A tyrosine followed by a proline and a phenylalanine gave one loop of the target, the actinomycete SMI1/KNR4 family protein SUKH-1, a distinctive run of rings. The binder was a nanobody, numbered here sequentially rather than by an antibody scheme. All structures were modelled, so every effect on binding is a prediction.

Target: MLTDDWLVEWATLLDGATARALRDVVSTYPFEAGEHRIGPATPTADLDGLPPWLPPDLVALHRAVGPVSLPDIGNGWFLHPAADVHTEPDRIADPFEAAVVVFGGDGGGDLYALTLDDGRVLRLADASYLGGVYEGPGIQVVADDLRDFLERLLRAVEAFGDRGRIVGL

Starting nanobody: QVQLQESGGGLVQAGGSLRLSCAASGYPIKYYAVGWYRQAPGKEREFVAAINKSGKTKYADSVKGRFTISRDNAKNTVYLQMNSLKPEDTAVYYCAAFQFGLADADYWGQGTQVTVSS

The two are predicted to dock like this:
Amino acid sequence: MLTDDWLVEWATLLDGATARALRDVVSTYPFEAGEHRIGPATPTADLDGLPPWLPPDLVALHRAVGPVSLPDIGNGWFLHPAADVHTEPDRIADPFEAAVVVFGGDGGGDLYALTLDDGRVLRLADASYLGGVYEGPGIQVVADDLRDFLERLLRAVEAFGDRGRIVGL
Amino acid sequence: QVQLQESGGGLVQAGGSLRLSCAASGYPIKYYAVGWYRQAPGKEREFVAAINKSGKTKYADSVKGRFTISRDNAKNTVYLQMNSLKPEDTAVYYCAAFQFGLADADYWGQGTQVTVSS
């Protein structure tokens, strides 16, 4: 169970790592920088509108932190706003069956989802989507739970800033 | 890390077309912005075209309307379609991948020669 205090500290550390990664770049990169944002936290009125089946830790993430957009760091990392949550769960059909909620994605178009039954994090890599159903051989577990996923994300952003390495989730 | 290999160069008459390929291996190209650069003998390497992760493109003024960059992430490849070629387009063409946004390119191919005869 994620606490608001832990999530606020995580967001603070992520913000610092992001600023450090962007501050020291010397670039011949041909594109303008994207907007990098952490938060703001989702207003109470919008939290009240979330589906009742939403995992508690995901509700806590929206309450304490809100959306995250880091388009130019590593692969590009995004945690979606509460408004993007579907009214009904999505499903995985292949390679295994699960009810899921998508909560984020990366700059390559892969998505991240929580399984509703046991709270694992899946990467939906190059998955087909039709009628609320994801499938594909690239769908895989990448973290034990949302906390584990958020810790991995922070480490990936820190590694980018410190050594310029892409660290997969 | 990603490795890049260009192909598709060759000799072509002015007004002709070529399509260059930048094939990636070792990591998915979808995570990189990719640029094409060229270097003619005795000249500095110059920017030609680029495509970012979301598919946004940029072109040097000298090639706008004639060259088109595209990506096929399923084939792990970026293309440069070069139409209406001019002798001034003669150069070694390099593809480059930007591992980090807002940084210099981290990975370069070996280059492919394009020669446009009058």

That tyrosine, the target's Y29, and its neighbours P30 and F31 met residues from all three CDRs and the framework. Nearby, CDR1 faced a polar patch formed by the target's N75, D106, D110 and R123. Each step made replacements in the incumbent, the best design so far.

## Step 1: CDR1 and CDR3

The Y27R+Y31F+F100Y+G101R change seemed to hurt predicted binding badly. The variant could not be placed reliably, leaving only the old contacts as clues. The binder's Y31 had hydrogen-bonded to the target's D106, D110 and R123, and phenylalanine lacks the hydroxyl for such bonding. Arginine may also have crowded G101's backbone bond to the target's D72.

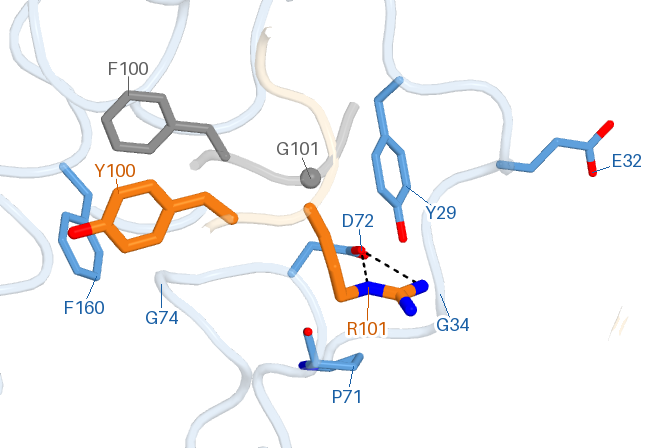
F100Y and G101R near the target's Y29, D72 and F160, with old side chains gray, new ones orange and target residues blue. These views use one predicted model apiece and draw its polar contacts as dashes; the discussion ignores those that don't recur across predictions.

## Step 2: Rings and an aspartate

Y31P+F98W+F100Y+D104S left the nanobody a much weaker binder in the prediction, with no dependable pose. Proline could not supply Y31's side-chain hydrogen bonds, and tryptophan added bulk where F98 had rested on the target's T28, Y29 and P30. Either might have contributed. The starting design stayed.

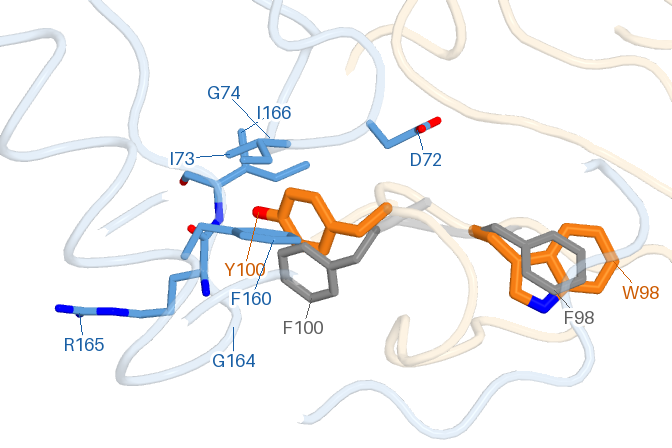
F100Y and F98W near the target's D72, F160 and I166.

## Step 3: Two amides

The short version for I51Q+A105N: likely better binding. Both were carried forward, although their own contacts explained little. Position 51 still only grazed the target's F31, while position 105 went from brushing T28 to brushing F160 and G164.

The larger differences lay elsewhere. The binder's K53 gained a hydrogen bond to the backbone of the target's N75. Its F100, formerly against F160, now lay among the target's L22, V25, Y29, A33 and D72, roughly where the binder's L102 had been. A reseated CDR3 may explain the gain.

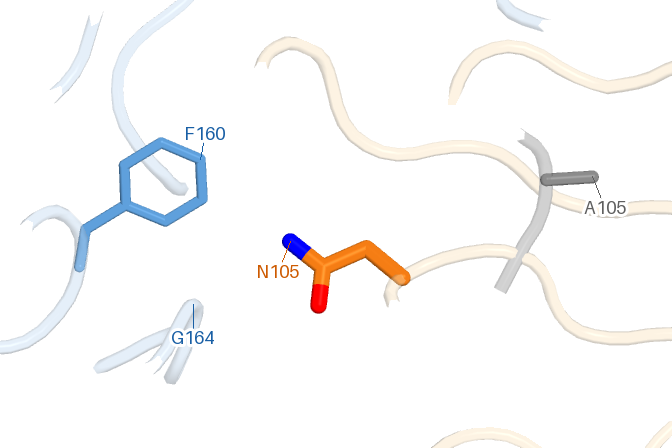
A105N beside the target's F160 and G164.

## Step 4: The CDR3 tip

The F100R+L102I change appeared to hurt modelled binding and was dropped. Arginine kept phenylalanine's contacts with the target's Y29, A33 and D72 but lost L22 and V25. Isoleucine found the target's F160 and G161, which leucine had not reached. A charged chain probably filled the largely nonpolar pocket less well than a ring.

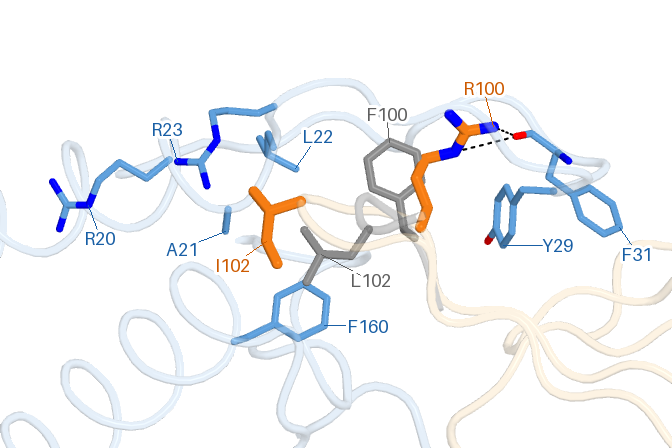
F100R and L102I near the target's L22, Y29 and F160.

## Step 5: Moving a tyrosine

Y31S+K53Y made for a far weaker predicted binder, which had no trustworthy pose and was discarded. Serine retained a hydroxyl but was presumably too short to reach Y31's partners. The binder also gave up K53, whose amine suited the backbone carbonyls of the target's P71 and N75.

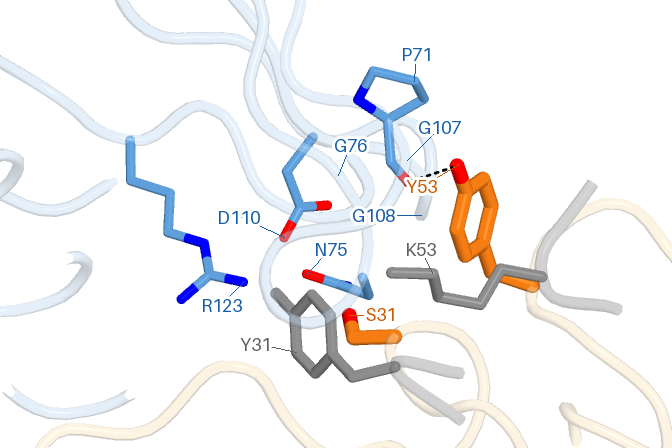
Y31S and K53Y near the target's P71, N75, D110 and R123.

## Step 6: Histidine and methionine

The verdict on Y31H+Q51M was likely worse binding, so the incumbent held. Histidine packed against and hydrogen-bonded to the target's N75, but lost tyrosine's hold on D106, G108, D110 and R123. The binder's K53 also lost its bond to N75. Since methionine, like glutamine, hardly met the target, the shorter ring at 31 was the likelier cause.

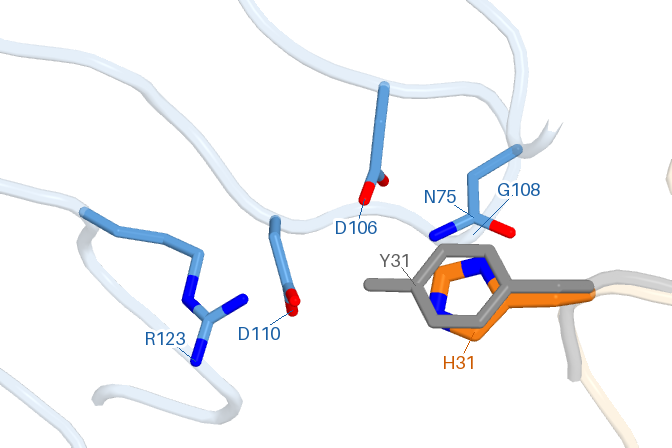
Y31H with the target's N75, D106, D110 and R123.

## Step 7: Positions 56 and 105

The K56V+N105Q change seemed to do nothing to predicted binding and was not kept. Valine merely skimmed the target's F31, where lysine had packed, and glutamine lost asparagine's faint touch on F160 and G164. Those contacts apparently contributed little.

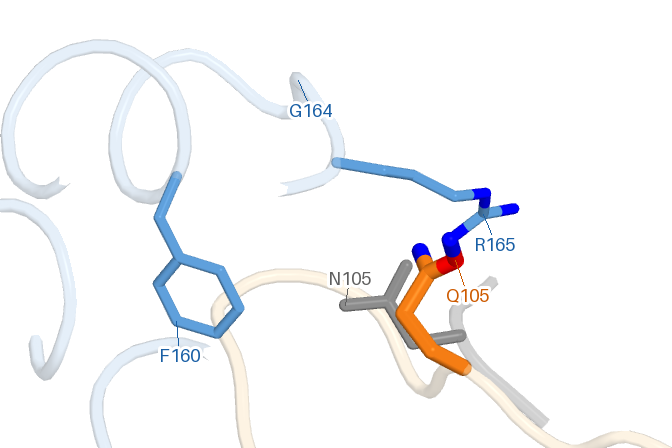
N105Q near the target's F160, G164 and R165.

## Step 8: The CDR1 tyrosines

Y27M+Y31L left a much weaker binder in the model, and the incumbent remained. Methionine made no lasting contact, whereas Y27 had bonded to the target's N75 and packed on I166. Leucine still lay against the target's N75 and G108 but lacked Y31's hydrogen bonds. The binder's Q99 gained a bond to N75, while its Y32 and K53 lost contacts. Nonpolar bulk seemed a poor substitute at this polar patch.

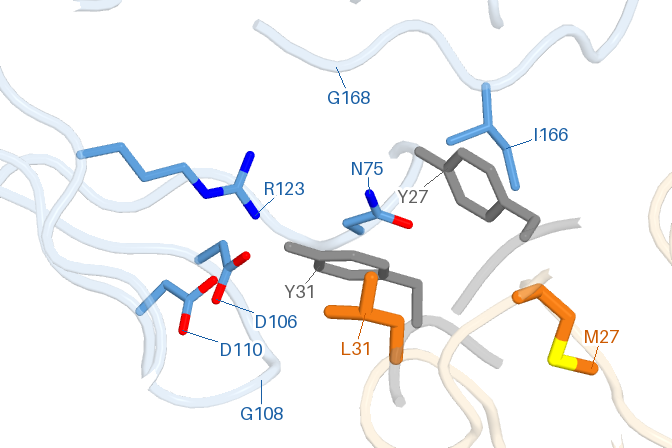
Y31L and Y27M near the target's N75, D106, D110 and I166.

## Step 9: Exchanging rings

In brief, N52F+F100H meant likely far worse binding, and neither was kept. No reliable pose emerged. Phenylalanine may have been too large where N52 had met the target's F31, or histidine too polar for the pocket that F100 had filled.

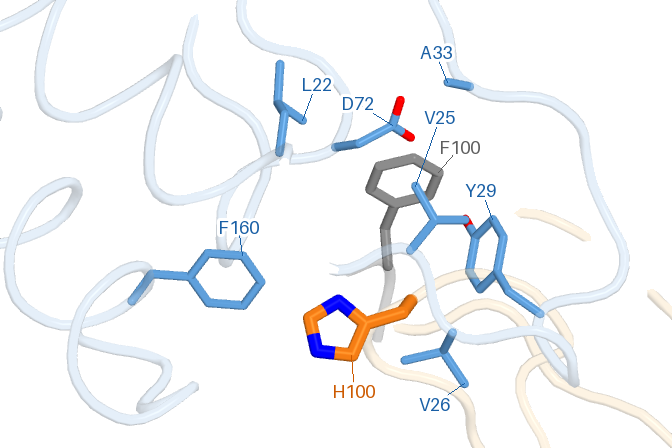
F100H among the target's L22, V25, Y29, A33 and D72.

## Step 10: Around CDR2

The A33P+Q51I+K53S+N105G change looked very harmful to predicted binding and was rejected, its pose unresolved. Besides removing both amides from step 3, it shortened the binder's K53, which had reached the target's backbone. Proline might also have distorted the binder where A33 had touched the target's Y29 and F31.

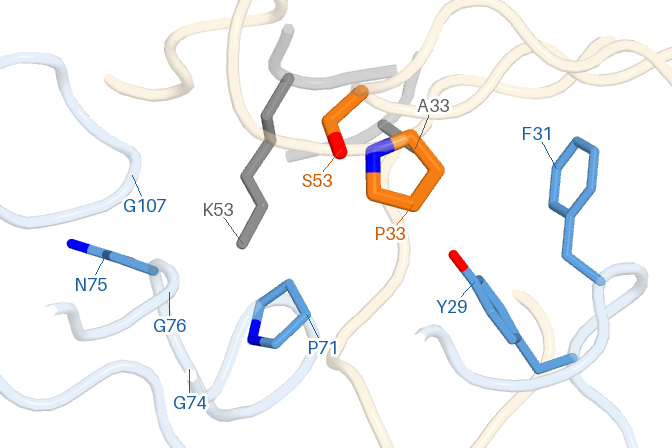
K53S and A33P near the target's Y29, F31, P71 and N75.

## Step 11: Charged side chains

Y27R+A50I+K53R+F100D gave a far weaker computed binder, with no credible placement, and was set aside. Aspartate at 100 would have put negative charge in a mostly nonpolar pocket beside the target's D72. Isoleucine might have crowded the target's P30 and F31, where A50 had fitted. No single cause could be isolated.

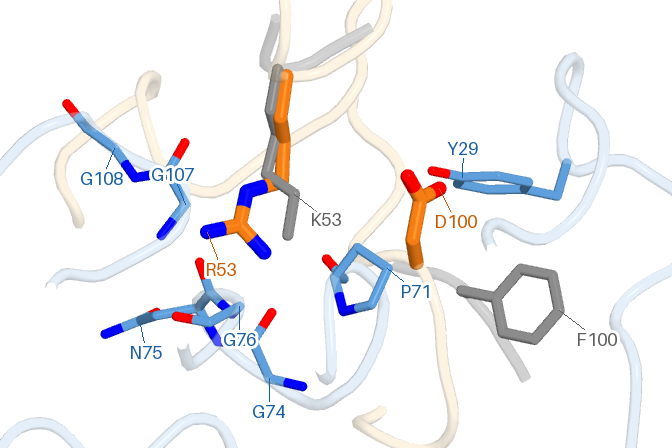
F100D and K53R near the target's Y29, P71 and N75.

## Step 12: Nonpolar side chains

The short version for A33V+F98L+L102P+A103G: binding was predicted to improve, and this became the incumbent. Valine added the target's P30 to alanine's contacts with Y29 and F31. Leucine kept Y29 and P30 but released T28. Positions 102 and 103 remained peripheral.

Elsewhere, the binder's framework Y37 bonded to the backbone of the target's T28, its F47 packed on P30, and its N105 bonded to the backbone of G164. The binder's D106 lost a bond to T28. Growing one side chain while shrinking another may have seated the target's loop more snugly, though the replacements shared the credit.

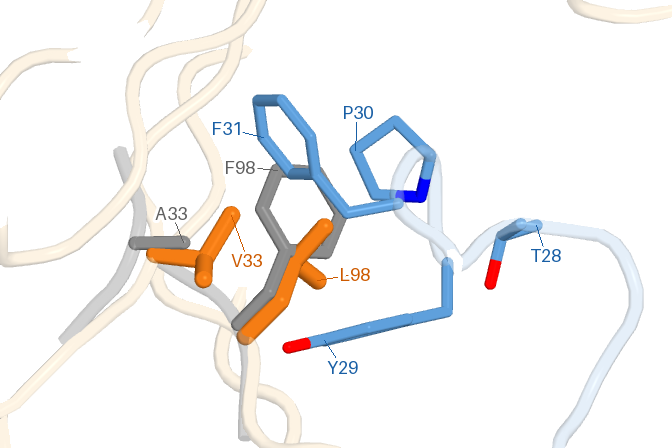
A33V and F98L against the target's T28, Y29, P30 and F31.

## Step 13: All three CDRs

The Y27T+Y32W+K58F+N105K change seemed to hurt modelled binding severely and was not adopted. With no convincing pose, the causes stayed uncertain. The binder's Y27, K58 and N105 had hydrogen-bonded to the target's N75, P30 and G164 respectively, and tryptophan enlarged the ring that had lain against I166.

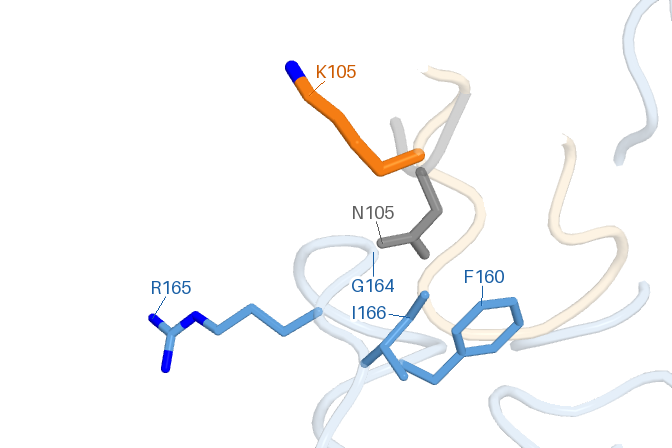
N105K near the target's F160, G164, R165 and I166.

## Step 14: Conservative replacements

Y32F+K53R+F100Y+G103A left a weaker predicted binder, so the incumbent stood. The contacts did not explain this. F32 still met the target's I166, R53 added a backbone bond to N75, A103 packed on V26, and Y100 kept all of phenylalanine's partners. Burying its hydroxyl might have carried a cost.

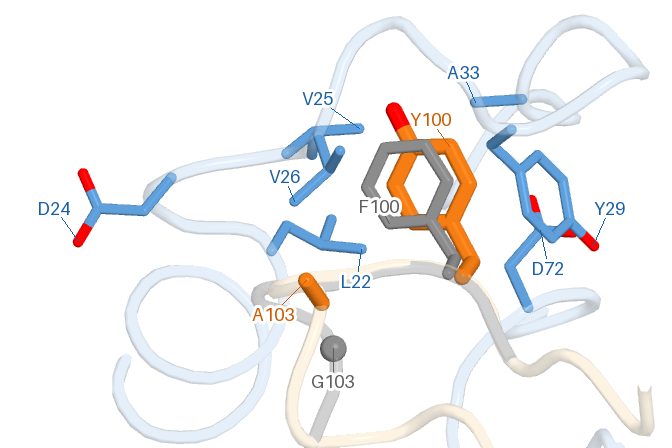
F100Y and G103A near the target's L22, V25, V26 and Y29.

## Step 15: The CDR3 aspartates

For D104E+D106N, the summary was likely better binding, and both entered the incumbent. Position 104 remained at the fringe of the target's R163, now also brushing G164, and position 106 still only skirted V26 and T28. The binder's N105 stopped packing on G164. These contacts offered no clear reason for the gain.

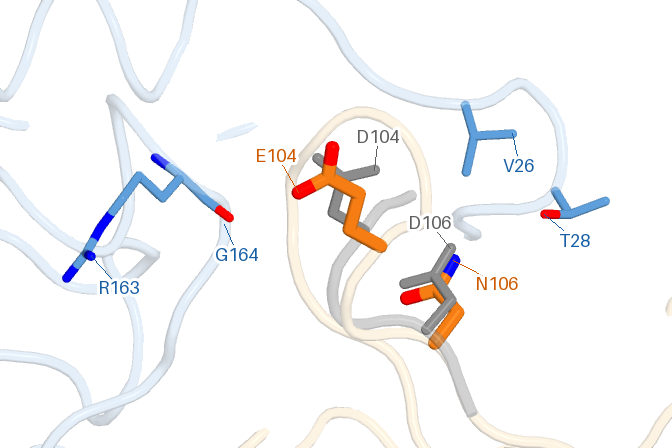
D106N and D104E near the target's V26, T28, R163 and G164.

## Step 16: Positions 32 and 102

The Y32F+P102N change seemed to make no difference to predicted binding and was not retained. Phenylalanine covered the target's I166 as tyrosine had, suggesting that the hydroxyl was dispensable. Asparagine, like proline, scarcely reached the target's D24 and V26.

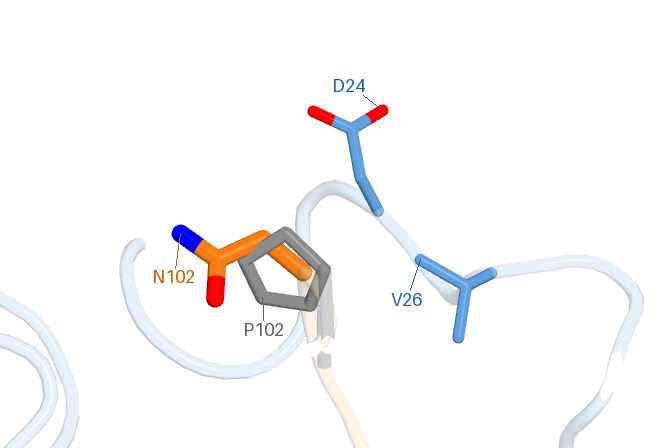
P102N beside the target's D24 and V26.

## What the target wanted

The best design came from step 15 and carried A33V+I51Q+F98L+L102P+A103G+D104E+A105N+D106N. It was predicted to bind far better than the start, with a confidently modelled interface.

Final nanobody: QVQLQESGGGLVQAGGSLRLSCAASGYPIKYYVVGWYRQAPGKEREFVAAQNKSGKTKYADSVKGRFTISRDNAKNTVYLQMNSLKPEDTAVYYCAALQFGPGENNYWGQGTQVTVSS

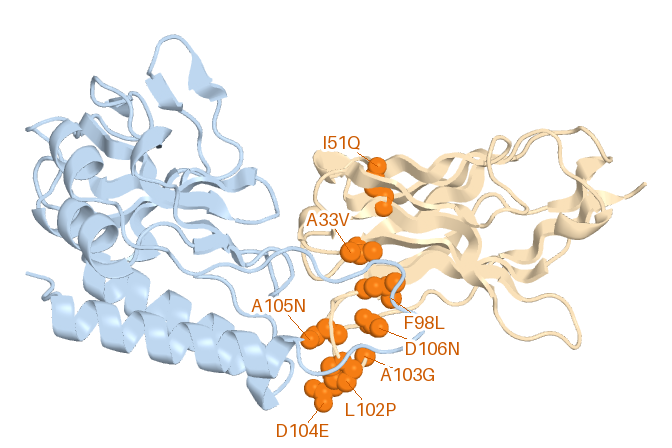
The final complex, with the target pale blue, the binder pale orange and side chains differing from the start as orange spheres.

The predictions favored tyrosine at binder position 31, long enough to bond with the target's D106, D110 and R123, and phenylalanine at 100, in the pocket lined by L22, V25 and Y29. Every variant altering either fared worse, although neither was replaced alone.

Around the target's Y29, P30 and F31, they favored compact nonpolar side chains at binder positions 33, 50 and 98, backed by F47. Polar anchors completed the interface: the binder's Y27 bonded to the target's N75, its K30 formed salt bridges with D110 and D126, and its Y37, K53, K58, Q99 and N105 bonded to the target's backbone. A ring at binder position 32 covered I166, while 56 and 102 appeared tolerant.

The predictions argued against shortening Y31 or removing its hydroxyl, putting charge or polarity at 100, and, more tentatively, crowding the target's Y29 loop with larger side chains at 50, 52 or 98.